Replacements in a nanobody designed against a DUF1508 domain-containing protein from Sphingobium indicum

Target sequence: MSYYILAEKNERFGWTIQFGDKDKETVNAERDDYVSNGIKRKNLKVITAKSARKSDCDAAVASLNAKEA

Starting nanobody, numbered sequentially along the chain: QVQLQESGGGLVQAGGSLRLSCAASERTSSIYRIGWFRQGPGKEREFAAAIRWSSDLTYYADSVKGRFTISRDNDKNTVYLQMNSLKPDDTAVYYCAAKTGRNAYDIRDPEEWNYWGQGTQVTVSS

The two are predicted to dock like this:
């Protein structure tokens, strides 16, 4: 079972986790709410993590940051 | 500091309805989400529902989806949980909780939530 996380790009820290849920559409709704509050869509990504464990979510974000380094 | 006061619990027959209320003591600007958790006899505290304070985004546990409705009245700093088609398995102490930060690894995890009410008992008889 996949876990979905919303990441936001920060100038100082790179991508950081903002929200996670087992249901992708729930995470998509959170992303859309961020956009409606003025966060640019290019600074948001929905990615997958192995599980809801903090270490798995952090690893997914670390992988995203490594791709953009 | 946020203080939360639940009300509306009680005894109800299976198939019946109850409406819980959670009044927050502080301005809504310090609260990002309000949610309801419940703890049945011999069980761990589990997520039931949550709502975004500034929008109408709602979240439900699978076990209550379609039967429970969470709503808010920001003028009264109050969140409601309308519980319909109640089952004996819904018997639990229901806790209101507040989250002040936007970020959440898992909103279903009680450890993510900053402030808690004292709980209100809901008992559903068969």
């Amino acid at each position: 079972m996949s876990y979905y996380i919303l990441a936001e790009k920060n100038e100082r820290f790179g991508w950081t986790i903002q929200f996670g849920d087992k249901d992708k559409e729930t995470v998509n709704a959170e992303r859309d709410d961020y956009v409606s509050n003025g966060i640019k869509r290019k600074n948001l990504k929905v990615i997958t993590a192995k599980s809801a464990r903090k270490s798995d979510c952090d690893a997914a974000v670390a992988s995203l940051n490594a791709k953009e380094a | 500091q946020v203080q939360l006061q639940e009300s509306g619990g009680g005894l109800v027959q299976a198939g019946g309805s109850l409406r819980l209320s959670c009044a927050a003591s502080e301005r809504t600007s310090s609260i990002y989400r309000i949610g309801w958790f419940r703890q049945g006899p011999g069980k761990e505290r589990e997520f039931a529902a949550a709502i975004r304070w500034s929008s109408d985004l709602t979240y439900y546990a699978d076990s209550v989806k379609g039967r429970f409705t969470i709503s808010r009245d920001n003028d009264k700093n109050t969140v409601y949980l309308q519980m319909n088609s109640l089952k004996p398995d819904d018997t639990a102490v229901y806790y209101c909780a507040a989250k002040t930060g936007r970020n959440a690894y898992d909103i279903r995890d009680p450890e993510e939530w900053n402030y808690w009410g004292q709980g209100t008992q809901v008992t559903v008889s068969s």

All structures and effects on binding described here are computed predictions, not measurements.

Trial 1. For binding to the target, p.Asn114Asp is predicted to be inconsequential. Position 114 lies in the binder's CDR3 and makes no lasting contact with the target as either asparagine or aspartate, so the added negative charge presumably has nothing to attract or repel. The starting design remains the parent sequence.

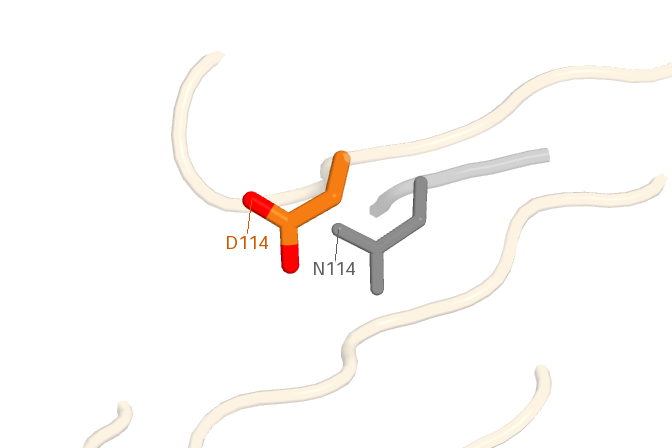
The binder's p.Asn114Asp site, with the old side chain gray, the new one orange and no target residue (blue in the close-ups) near enough to be drawn. Throughout, dashed lines are the polar contacts of just the one model drawn; the description keeps to bonds found in a majority of the models.

Trial 2. The expectation is that p.Arg108His leaves binding about unchanged. Arg108, in CDR3, forms a salt bridge with target Asp21, which the shorter, mostly uncharged histidine only grazes. Elsewhere, binder Tyr105 gains a hydrogen bond to target Lys54. That gain may offset the loss, or the salt bridge may contribute little in this parent. The replacement is not retained.

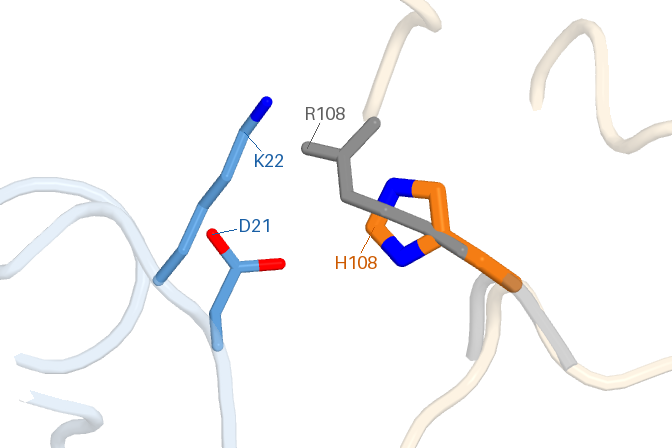
The binder's p.Arg108His site with target Asp21 and Lys22.

Trial 3. After p.Lys99Gln/p.Asn103Arg, the binder is predicted to bind much more tightly. Both positions are in CDR3, and neither lysine nor glutamine at 99 holds a steady contact with the target. Asn103 rests against Gln18 in a target strand. The longer arginine keeps that contact, also lies along target Ile17 and hydrogen-bonds to its backbone. Binder Arg108 meanwhile comes near the like charge of target Lys22. The extra reach at 103 is a plausible source of the gain, but neither replacement is tested alone. Both enter the parent sequence.

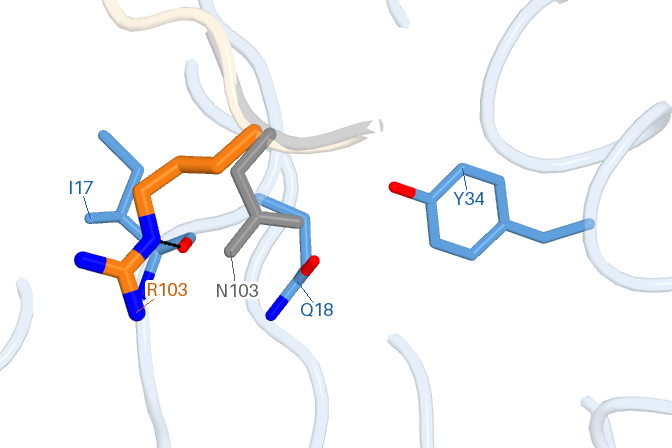
The binder's p.Asn103Arg site with target Ile17, Gln18 and Tyr34.

Trial 4. Where p.Tyr59Asp is made, modelled affinity falls sharply. Tyr59, in CDR2, lays its ring against target Phe19 and Thr26 and hydrogen-bonds to target Glu30, linking a strand to a helix. Aspartate keeps only a faint contact with Thr26. Binder Leu57 also loses its contact with Glu30, although binder Tyr32 gains a hydrogen bond to that residue. A short, acidic side chain probably suits this site poorly because it cannot cover Phe19 and brings negative charge toward an acidic helix. Tyr59 is kept.

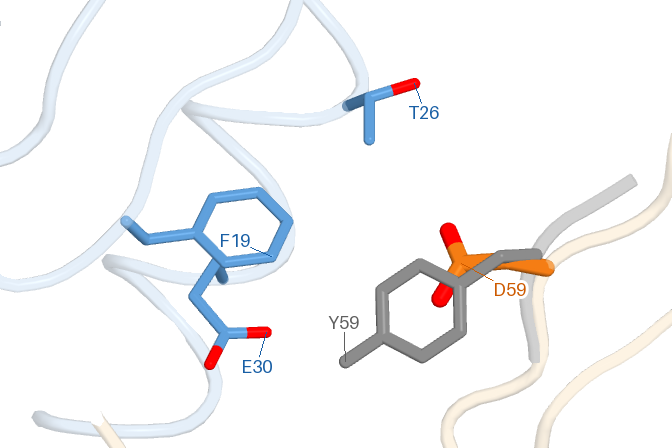
The binder's p.Tyr59Asp site with target Phe19, Thr26 and Glu30.

Trial 5. The p.Tyr59Glu/p.Arg102Leu pair severely compromises predicted affinity. In the parent sequence, Arg102 of CDR3 forms a salt bridge with target Glu8, hydrogen-bonds to target Gln18 and leans on target Tyr34. Leucine has no side-chain charge or hydrogen-bond donor, while glutamate at 59 again substitutes an acid for the ring. The variant cannot be placed reliably on the target, so its contacts are unknown and the loss cannot be divided between the replacements. Neither is retained.

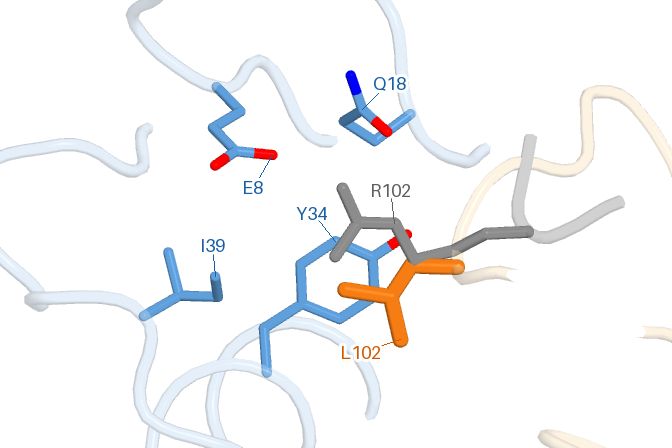
The binder's p.Arg102Leu site with target Glu8, Gln18, Tyr34 and Ile39.

Trial 6. For binding to the target, p.Arg52Val/p.Arg108Phe is computed to be very harmful. Arg52, in CDR2, pairs with Asp33 on the target helix. Binder Arg108 pairs with target Asp21 and lies against target Lys22, despite sharing its charge. Neither hydrophobic substitute can form a salt bridge, which may explain the loss, but the variant has no dependable modelled position and the share of each replacement is unknown. Both arginines stay.

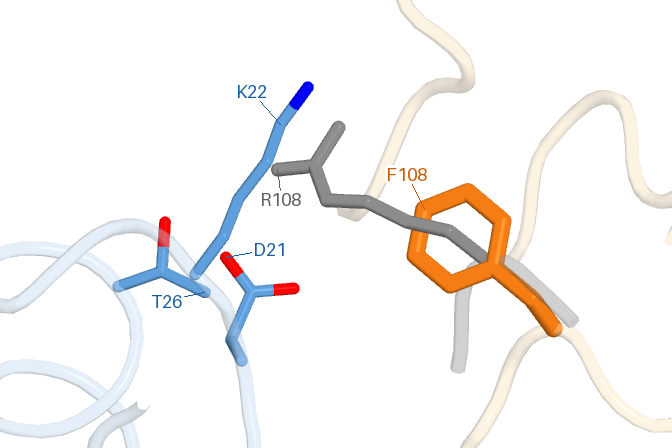
The binder's p.Arg108Phe site with target Asp21, Lys22 and Thr26.

Trial 7. The expectation is that p.Arg108Tyr greatly weakens binding. Tyrosine touches target Asp21 and hydrogen-bonds to it, but gives up the salt bridge and the contact with target Lys22. A neutral ring appears to be a poor substitute for a flexible cation here. Lost charge cannot be the whole explanation, since histidine was tolerated in trial 2. Tyrosine's greater bulk may matter, as may the change of parent sequence since then. Arg108 is kept.

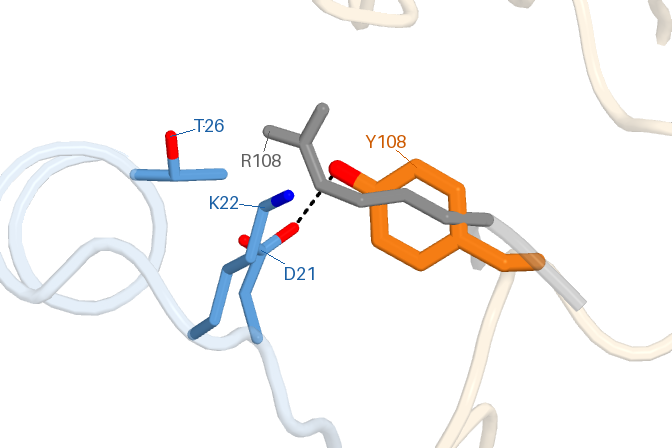
The binder's p.Arg108Tyr site with target Asp21, Lys22 and Thr26.

Trial 8. After p.Tyr32Phe/p.Arg102Leu, the binder is predicted to bind far more loosely. Position 32, in CDR1, only skims target Glu30 and Tyr34 with either ring. Binder Leu102 makes a backbone hydrogen bond to Tyr34, but the arginine's links to target Glu8 and Gln18 and its packing against Tyr34 are gone. The contacts point toward position 102, although an effect of removing the hydroxyl at 32 is not excluded. The parent sequence is unchanged.

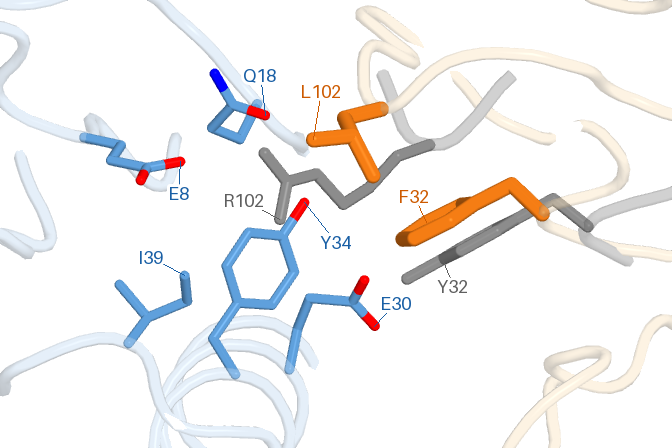
The binder's p.Tyr32Phe/p.Arg102Leu sites with target Glu8, Gln18, Glu30, Tyr34 and Ile39.

Trial 9. Where p.Arg102Tyr is made, computed affinity drops steeply. The tyrosine settles against target Phe13 and hydrogen-bonds through its backbone to target Gln18, leaving Glu8 and Tyr34 behind. Binder Arg103 loses its packing against Gln18, and binder Glu112 gains a salt bridge with target Lys54, suggesting that CDR3 sits differently. This single replacement shows that position 102 matters by itself. As with the leucine variants, the likely cost is the loss of a long cation that reaches target Glu8. Arg102 is kept.

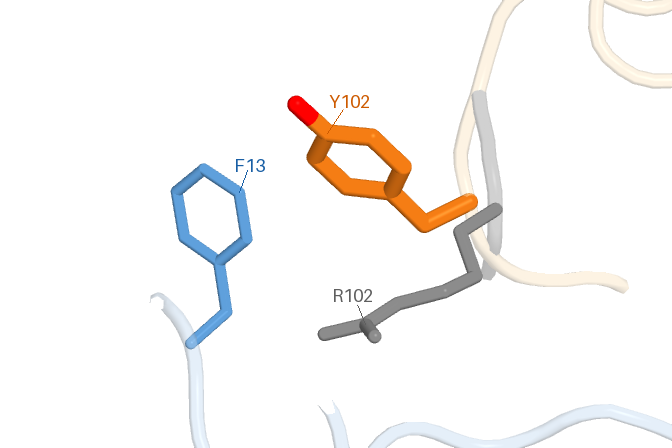
The binder's p.Arg102Tyr site with target Phe13, the old binder being laid onto the new pose.

Trial 10. The p.Asp106Leu replacement spares predicted affinity without improving it. Asp106, in CDR3, sits near the like charge of target Asp21. Leucine removes that pairing and lies against target Tyr3, while binder Ala104 gains contact with target Phe19. Binder Tyr105, however, trades its hydrogen bond to target Asp58 for bonds to the backbone of target Ala52 and Lys54. The gains and the rearrangement may cancel, and the replacement is not carried forward.

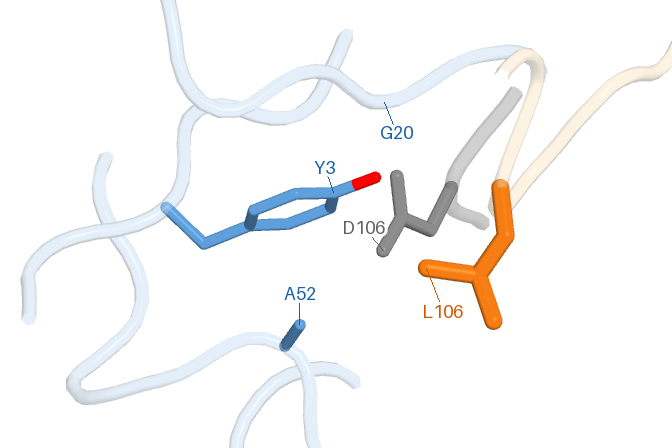
The binder's p.Asp106Leu site with target Tyr3, Gly20 and Ala52.

Trial 11. For binding to the target, p.Leu57Phe is predicted to be harmful. Leu57, in CDR2, fits against Ala29, Glu30 and Asp33 on the target helix. Phenylalanine retains only Ala29, although binder Arg52 now packs against Asp33. The rigid, flat ring probably follows the helix surface less well than the branched leucine, despite being larger. Leu57 is kept.

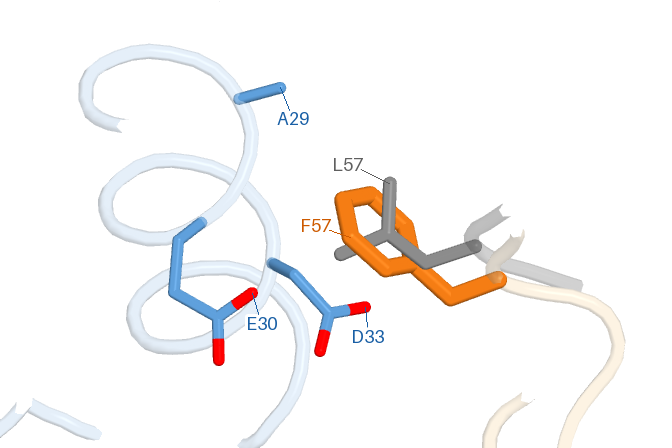
The binder's p.Leu57Phe site with target Ala29, Glu30 and Asp33.

Trial 12. The expectation is that p.Ser55Gly/p.Arg108Gly weakens binding. Ser55, in CDR2, loses a marginal contact with target Asp33, and position 108 loses its hold on target Asp21 and Lys22. Binder Ala104 gains contact with target Phe19, but binder Tyr105 gives up its packing against target Cys57 and its hydrogen bond to target Asp58. Glycine may loosen the loops as well as remove contacts, though the two replacements are not separated. The loss is smaller than with tyrosine at 108, which fits a role for bulk in that result. Neither glycine is retained.

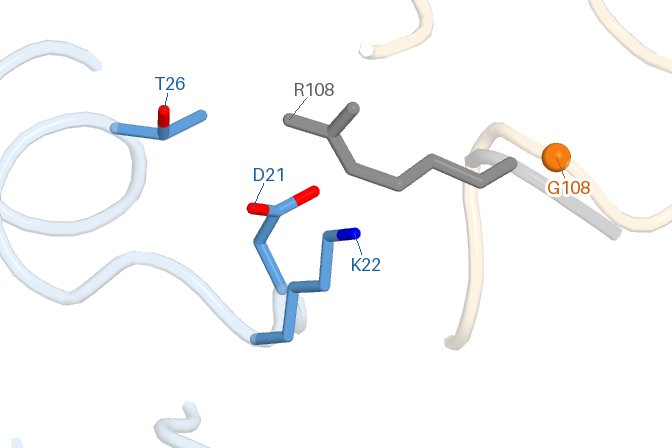
The binder's p.Arg108Gly site with target Asp21, Lys22 and Thr26.

Trial 13. After p.Arg33Leu, the binder is expected to bind much more loosely. Arg33, in CDR1, both lies against target Phe19 and forms a salt bridge with target Glu30. Leucine could offer a nonpolar surface to the ring but has neither the reach nor the charge to pair with the glutamate. This explanation is inferred from the parent's contacts, because the variant's placement is uncertain. Arg33 is kept.

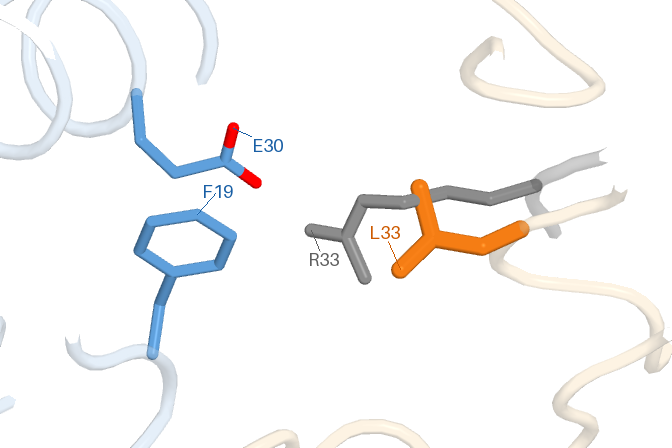
The binder's p.Arg33Leu site with target Phe19 and Glu30.

Trial 14. Where p.Leu57Ile/p.Arg108Lys is made, predicted affinity falls sharply. Both replacements are conservative, yet no trustworthy arrangement of the complex emerges. Isoleucine branches nearer the backbone and may fit less well against target Ala29, Glu30 and Asp33. Lysine keeps the charge that pairs with target Asp21 but lacks arginine's broad hydrogen-bonding group. The contacts do not explain so large a loss or show which replacement causes it. The parent sequence stands.

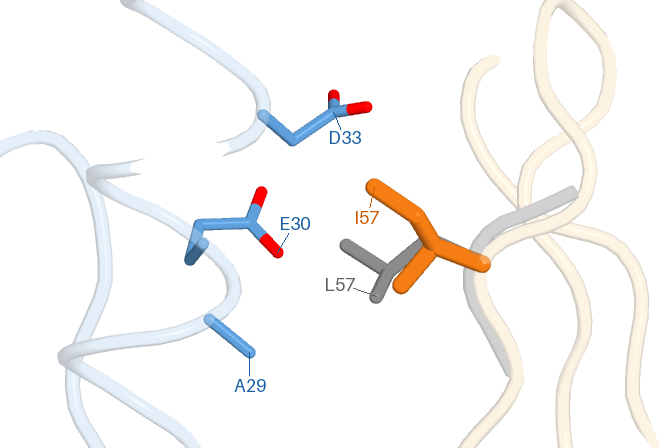
The binder's p.Leu57Ile site with target Ala29, Glu30 and Asp33, the variant being laid onto the earlier design's pose.

Trial 15. The p.Tyr32Phe/p.Arg33Ser pair strongly compromises modelled affinity, and the variant's position on the target is unresolved. In the parent, binder Tyr32 is peripheral, whereas binder Arg33 engages target Phe19 and Glu30. Serine is too short and lacks the charge to take over that role. Given trial 13, losing the arginine could account for the result, although the phenylalanine is not tested alone. Neither replacement is retained.

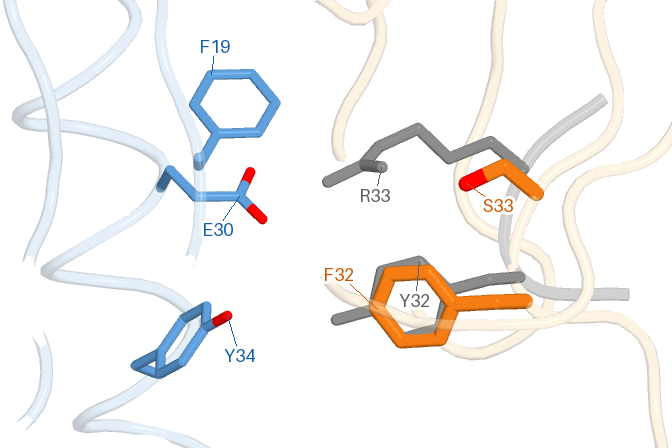
The binder's p.Tyr32Phe/p.Arg33Ser sites with target Phe19, Glu30 and Tyr34.

Trial 16. For binding to the target, p.Asp106Asn is predicted to be beneficial. Asparagine is nearly the same shape as aspartate but carries no charge to oppose target Asp21, and it makes only light contact with target Tyr3, Gly20 and Ala52. Leucine also removed the charge in trial 10, without benefit. The advantage therefore probably comes from relieving repulsion with a small polar residue that leaves neighboring binder Tyr105 undisturbed. Asn106 enters the parent sequence.

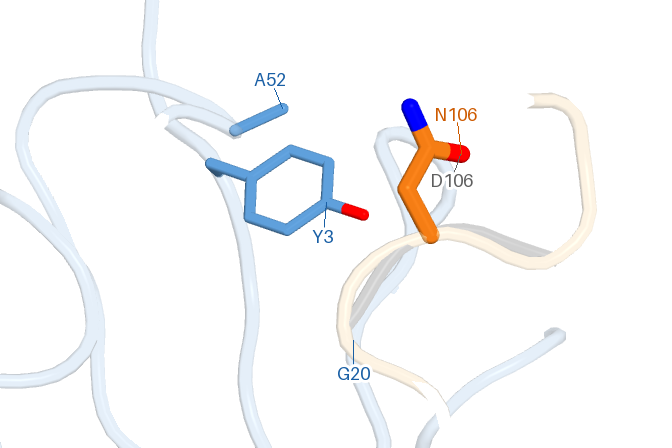
The binder's p.Asp106Asn site with target Tyr3, Gly20 and Ala52.

Trial 17. The expectation is that p.Leu57Ala weakens binding. Alanine no longer reaches target Ala29 or Glu30 and only brushes target Asp33. Since both a smaller side chain and the larger phenylalanine lose contact with the helix, this position appears to depend on a close match of shape. Leu57 is kept.

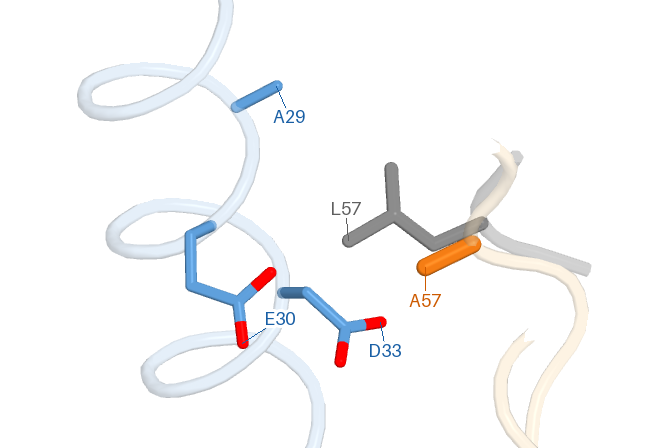
The binder's p.Leu57Ala site with target Ala29, Glu30 and Asp33.

Trial 18. After p.Ala104His, the binder is predicted to bind more tightly. Position 104, in CDR3, forms backbone-to-backbone hydrogen bonds with target Gln18 and Gly20, much as neighboring strands do in a sheet. Histidine preserves these bonds and adds no clear contact of its own, so the contacts do not explain the gain. His104 enters the parent sequence.

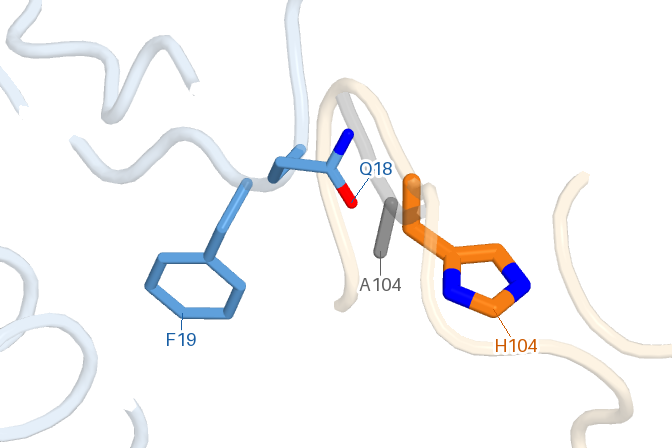
The binder's p.Ala104His site with target Gln18 and Phe19.

The best design overall carries p.Lys99Gln/p.Asn103Arg/p.Ala104His/p.Asp106Asn, all in CDR3. Its interface is modelled with confidence, and it is predicted to bind far better than the starting nanobody.

Final sequence: QVQLQESGGGLVQAGGSLRLSCAASERTSSIYRIGWFRQGPGKEREFAAAIRWSSDLTYYADSVKGRFTISRDNDKNTVYLQMNSLKPDDTAVYYCAAQTGRRHYNIRDPEEWNYWGQGTQVTVSS

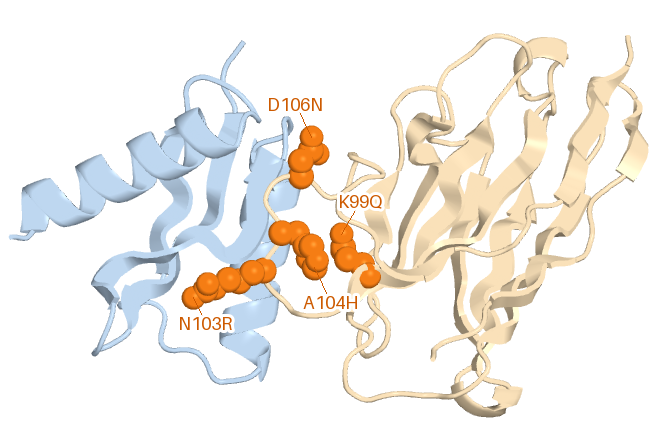
The whole final complex, with the target pale blue, the binder pale orange and side chains that differ from the start as orange spheres.

The predictions favor a binder that meets this target's acidic residues with long, positively charged side chains. In the final model, binder Arg33 pairs with target Glu30, Arg52 with Glu30 and Asp33, Arg102 with Glu8, and Arg108 with Asp21 and Asp23. Single replacements support arginine at 33, 102 and 108, although histidine at 108 is tolerated in the starting design. Arg52 is changed only as part of a pair.

They also favor close packing around target Phe19 and the adjacent helix. Binder Tyr59 supplies a ring and a hydrogen bond to target Glu30, binder Leu57 matches the helix surface, and binder Ile107, which is never varied, lies against Phe19.

Along the target strand from Thr16 to Asp21, the preferred CDR3 has histidine at 104 with its backbone bonds intact and a small, neutral, polar residue at 106. Binder Arg103, introduced together with Gln99, ends up hydrogen-bonded to target Thr16 and resting on Gln18. Binder Tyr105 contacts target Tyr3, Ile17, Lys54, Cys57 and Asp58, and framework Asp62 pairs with target Lys22, but neither is tested.

The predictions disfavor acidic side chains at binder positions 59 and 106, hydrophobic or aromatic substitutes for the interface arginines, and either shrinking or enlarging Leu57.